Interviewer: The starting design is a nanobody against a Ner winged helix-turn-helix DNA-binding domain-containing protein from Acetobacteraceae.

Target: MSESSNPRQPSRKLTEHEAVIIINRIKGREFQNRIAADFDVNPGRISDIKMGRLYPHLPRPPHWTWPKKTD

Starting nanobody: EVQLLESGGGEVQPGGSLRLSCAASGFTVSTSDMSWYRQAPGKQREWVSTIFSNGDTHYAESVKGRFTISRDNAKNTLYLQMSSLRAEDTAVYYCARFTLIRRGGGPYRISIVWGQGTLVTVKP

With residues numbered sequentially along each chain, how does it sit?

Designer: All structures and binding effects here are inferred by computation, not measured. The nanobody covers a target helix, where H17 hydrogen-bonds with binder S35, Y37 and T50. Binder W47, F52 and H58 meet target V20, while F52, F98 and I110 meet target I21. CDR3 reaches target D38 through R102 and Y108.

Interviewer: What does S35Y do in CDR1?

Designer: Predicted binding is greatly reduced. The serine hydrogen-bonds to target H17, whereas the mutant cannot be placed reliably. Tyrosine is probably too bulky for the space around that histidine.

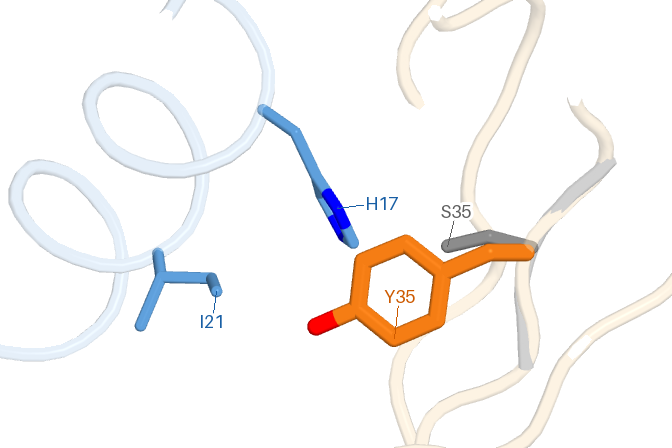
S35Y laid onto the parent's pose, with the old side chain gray, the new one orange, and target H17 and I21 blue. These views use one predicted model apiece and draw its polar contacts as dashes; the text goes by what most predictions agree on, which may be fewer bonds.

Interviewer: And R102K, in CDR3?

Designer: It is predicted to be tolerated, without gain. Lysine keeps the positive charge but only grazes target D38, where arginine forms a salt bridge. That bridge may contribute little. The parent sequence stays.

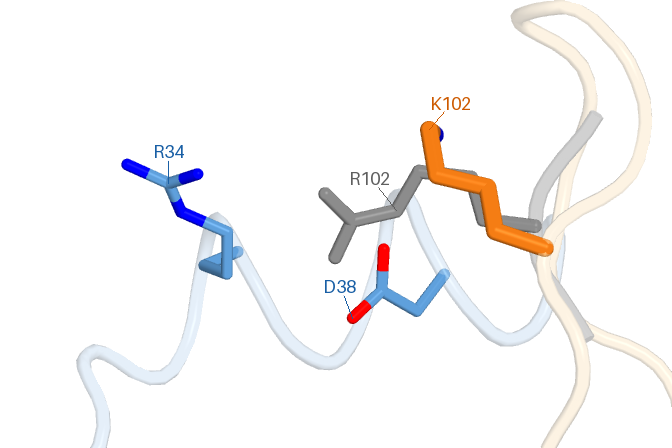
R102K beside target R34 and D38.

Interviewer: What about R102H?

Designer: Predicted binding is essentially unchanged. Arginine sits near the like-charged target R34; histidine hydrogen-bonds to it but gives up the bridge to target D38. These effects may cancel, and R102 remains.

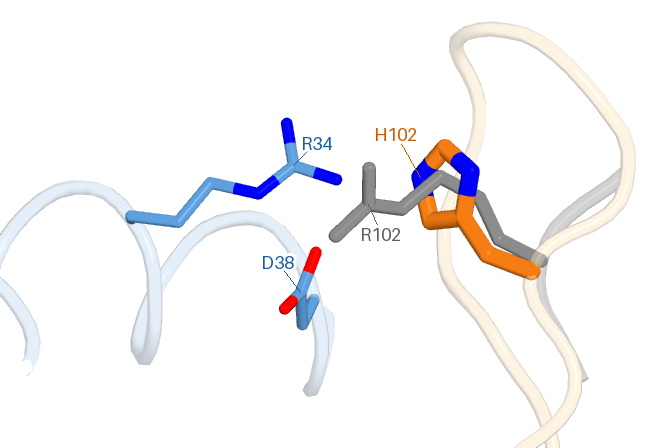
R102H with target R34 and D38.

Interviewer: How does H58F fare in CDR2?

Designer: It scores far above the parent sequence and takes its place. Histidine touches only target V20, while phenylalanine also reaches I23 and P59. These form a nonpolar patch, which likely suits a hydrophobic ring better than a polar one.

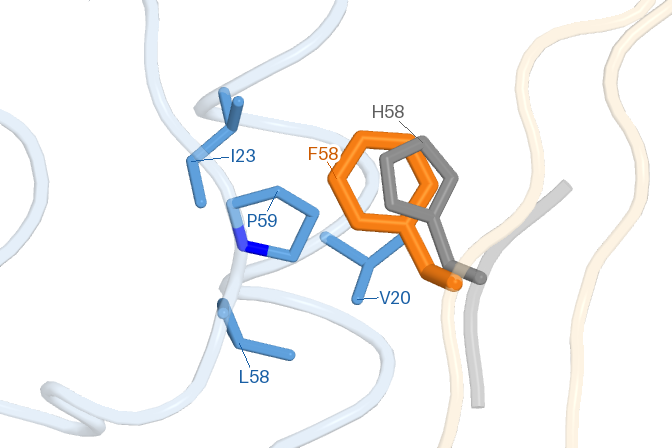
H58F among target V20, I23, L58 and P59.

Interviewer: What happens with Y108F, in CDR3?

Designer: The predicted effect is neutral, so it is not kept. Phenylalanine adds contact with target R25, and both residues make a backbone-to-backbone hydrogen bond with target D38. The tyrosine hydroxyl appears dispensable.

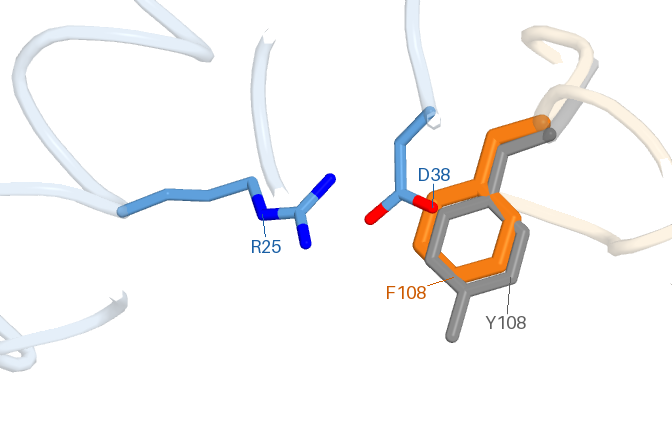
Y108F near target R25 and D38.

Interviewer: And F52Y with D56E, both in CDR2?

Designer: The pair is predicted to be severely damaging. In the parent sequence, F52 lies against target V20, I21 and N24, and D56 forms a salt bridge with target K27. The mutant has no dependable bound arrangement. A hydroxyl on a largely nonpolar surface could be costly, as could the longer acid, but their effects cannot be separated.

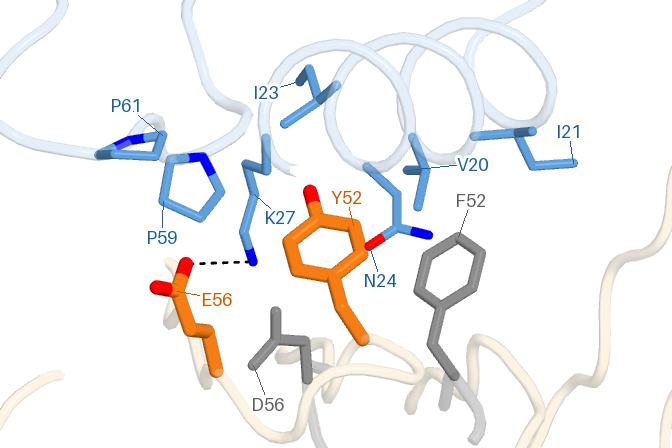
F52Y and D56E with target residues including V20, I21, N24 and K27.

Interviewer: Suppose D56E comes with F58I instead?

Designer: That mutant scores far below the parent sequence. Glutamate preserves the bridge to target K27, but isoleucine retains only P59 of the target's nonpolar patch. The nanobody shifts, and its S35 and T50 lose their hydrogen bonds to target H17. Losing the ring plausibly unseats it, though D56E may contribute.

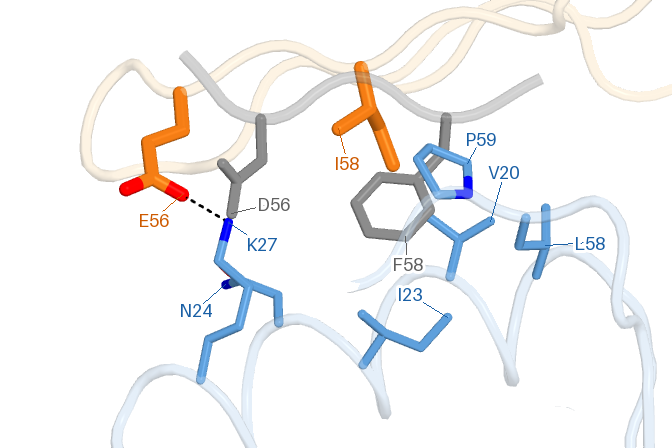
D56E and F58I with target V20, I23, K27 and P59.

Interviewer: What about T50R and F58W, also in CDR2?

Designer: The predicted effect is strongly negative. T50 normally hydrogen-bonds to target H17 and touches V20, beside the patch that binder F58 covers. Both replacements are larger, so crowding is plausible, but the mutant's placement is too uncertain to tell.

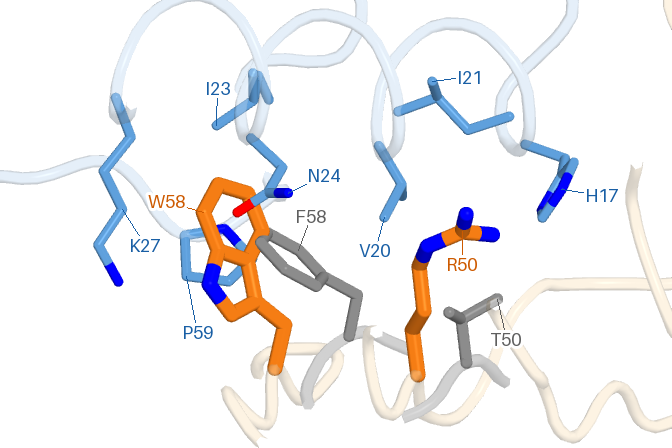
T50R and F58W with target H17, V20, I23 and P59.

Interviewer: Back in CDR3, what does Y108L do?

Designer: Predicted binding is improved, and L108 joins the parent sequence. Like tyrosine, leucine rests against target D38 and keeps the backbone hydrogen bond. An aromatic ring seems unnecessary here, but the contacts do not explain the gain.

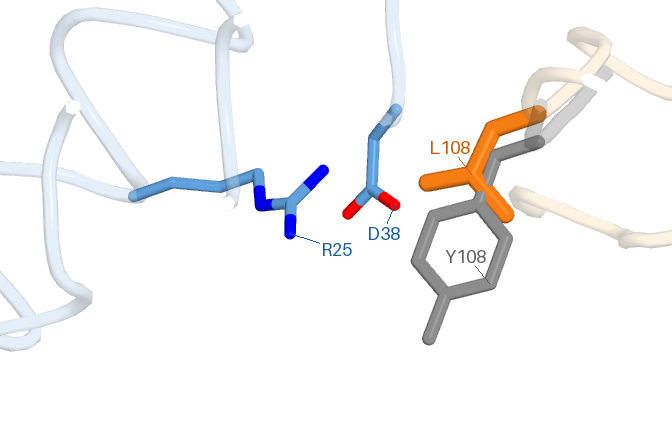
Y108L near target R25 and D38.

Interviewer: How do F98Q and R102D fare together in that loop?

Designer: Predicted binding is sharply reduced. Glutamine hydrogen-bonds to target H17 but loses phenylalanine's contact with target I21, and binder S35 loses its own bond to that histidine. D102 forms a salt bridge with target R34 in place of arginine's with D38. Lost hydrophobic coverage may outweigh the new polar contacts, although neither replacement is isolated.

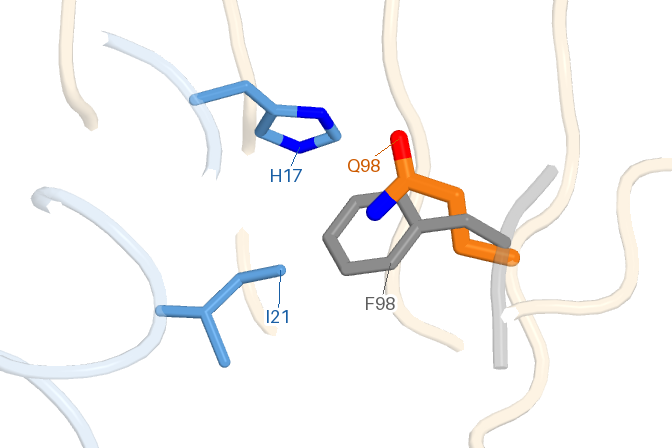
F98Q beside target H17 and I21.

Interviewer: And F98S combined with N54Y in CDR2?

Designer: This mutant scores below the parent sequence. Tyrosine lies against target N24 and hydrogen-bonds to it, where asparagine hardly reaches. Serine, however, loses target I21 and only brushes H17. That again suggests the ring at binder position 98 matters, without settling what N54Y does alone.

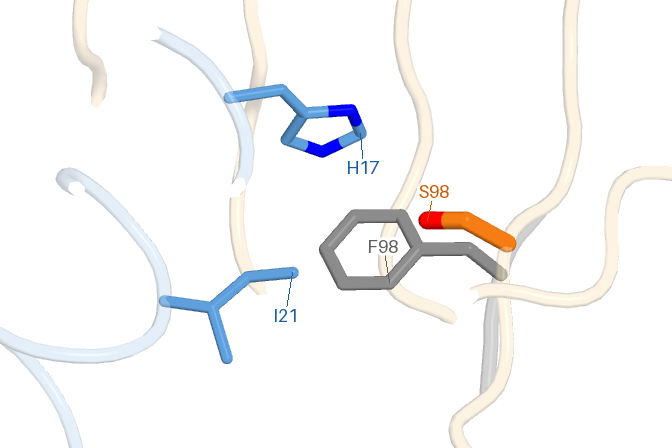
F98S with target H17 and I21.

Interviewer: What does D56N do by itself?

Designer: Predicted binding is about the same. The salt bridge to target K27 disappears, while binder N56 and N54 both hydrogen-bond to target N24, perhaps compensating. The charge seems optional, but the parent sequence keeps D56.

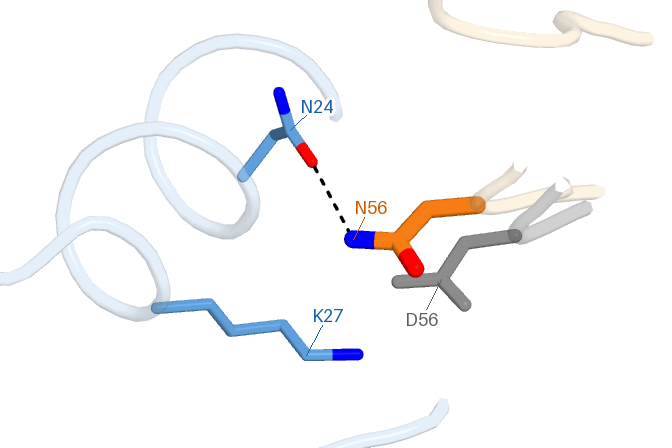
D56N near target N24 and K27.

Interviewer: What about T50D in CDR2 with R102W in CDR3?

Designer: Together they are predicted to be damaging. Aspartate keeps threonine's contacts with target H17 and V20, but binder S35 loses its hydrogen bond to the histidine. Tryptophan gives up the salt bridge and only skims target R34 and D38. Since position 102 tolerates other replacements, a disturbed histidine site is the likelier cause, though unproven.

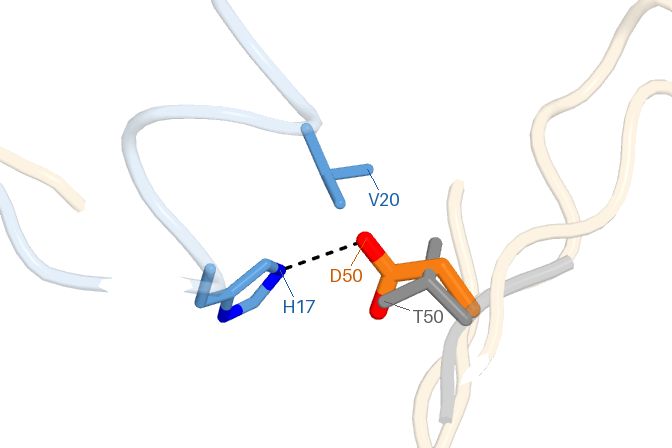
T50D beside target H17 and V20.

Interviewer: And G104R with I112F, both in CDR3?

Designer: The predicted effect is positive, and both enter the parent sequence. F112 reaches target H17, which isoleucine does not consistently touch. Binder I110 also gains contact with that histidine, and binder P107 with target F39. Neither glycine nor arginine at 104 has a lasting target contact, so the new ring is the more visible explanation, but the gain belongs to the pair.

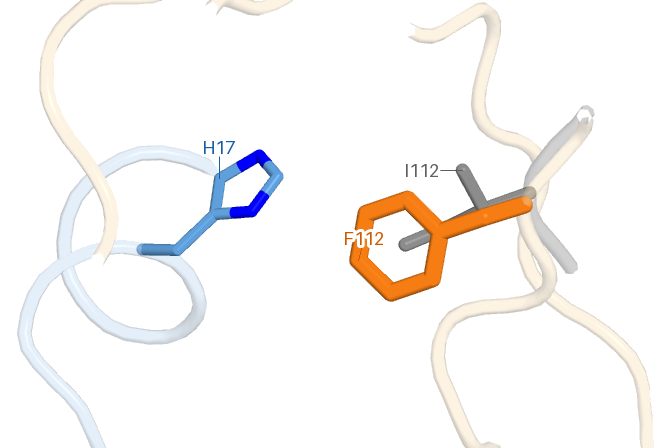
I112F with target H17.

Interviewer: Returning to CDR1, how does S35Q fare?

Designer: Predicted binding is reduced. Glutamine still hydrogen-bonds to target H17, but binder Y37 no longer rests against that ring, and binder P107 loses target F39. As with tyrosine, the larger side chain probably fits poorly, even when it can supply the bond.

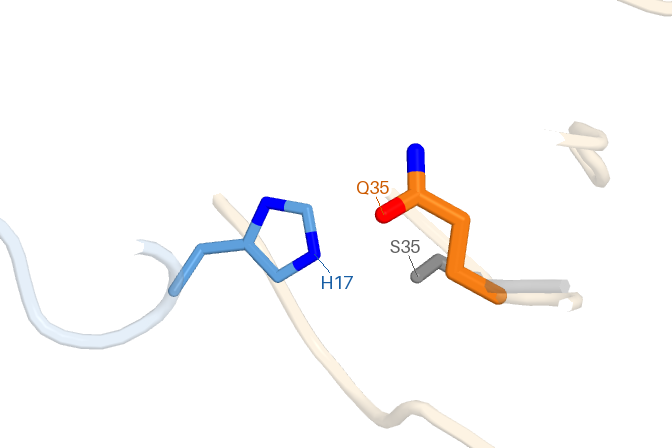
S35Q beside target H17.

Interviewer: What about the charge reversal R109D in CDR3?

Designer: It scores about level with the parent sequence and is not carried forward. Arginine lies against the like-charged target R12, while aspartate makes no persistent contact. Any relief from repulsion may be offset elsewhere: binder P107 and I110 lose target F39 and H17 respectively, and binder R102 comes near target R34.

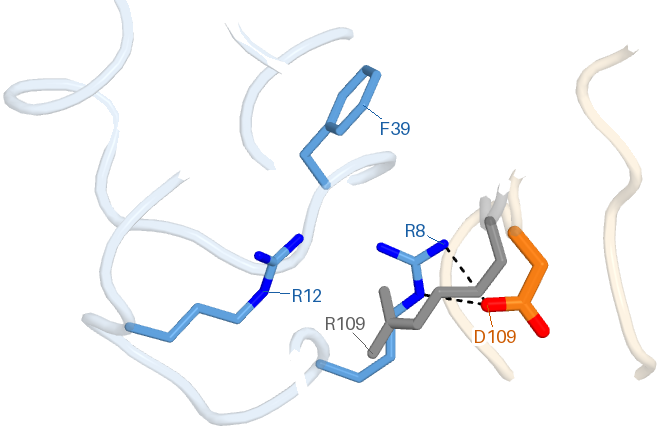
R109D with target R8, R12 and F39.

Interviewer: Which design ranks highest overall?

Designer: The one carrying H58F, G104R, Y108L and I112F. It scores far above the starting design, and its interface is predicted with confidence.

Its sequence: EVQLLESGGGEVQPGGSLRLSCAASGFTVSTSDMSWYRQAPGKQREWVSTIFSNGDTFYAESVKGRFTISRDNAKNTLYLQMSSLRAEDTAVYYCARFTLIRRRGGPLRISFVWGQGTLVTVKP

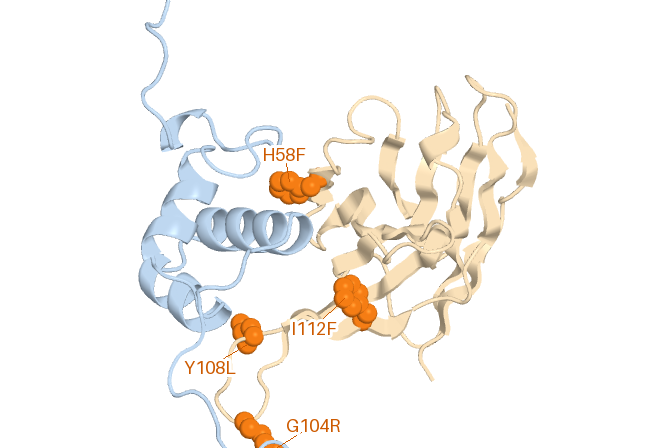
The whole final complex, with the target pale blue, the binder pale orange and side chains that differ from the start as orange spheres.

Interviewer: So what does this target want from a binder?

Designer: The predictions favor a close enclosure of target H17: small polar side chains at binder 35 and 50, with the aromatics Y37, W47, F98 and probably F112 around them. They also favor hydrophobic cover over target V20, I21, I23 and P59, supplied by phenylalanines at binder 52, 58 and 98. The evidence is clearest at 58, where a single replacement isolates the effect.

At binder 108, leucine is preferred to an aromatic ring, with the backbone bond to target D38 preserved. The charges at binder 56, 102 and 109 appear negotiable, since each can be removed or reversed with little predicted change.

The predictions argue against enlarging binder 35. With the caution due to paired replacements, they also argue against charge at 50, an added hydroxyl at 52, a longer acid at 56, and giving up phenylalanine at 58 or 98. New polar contacts do not appear to repay the loss of a snug fit along the target helix.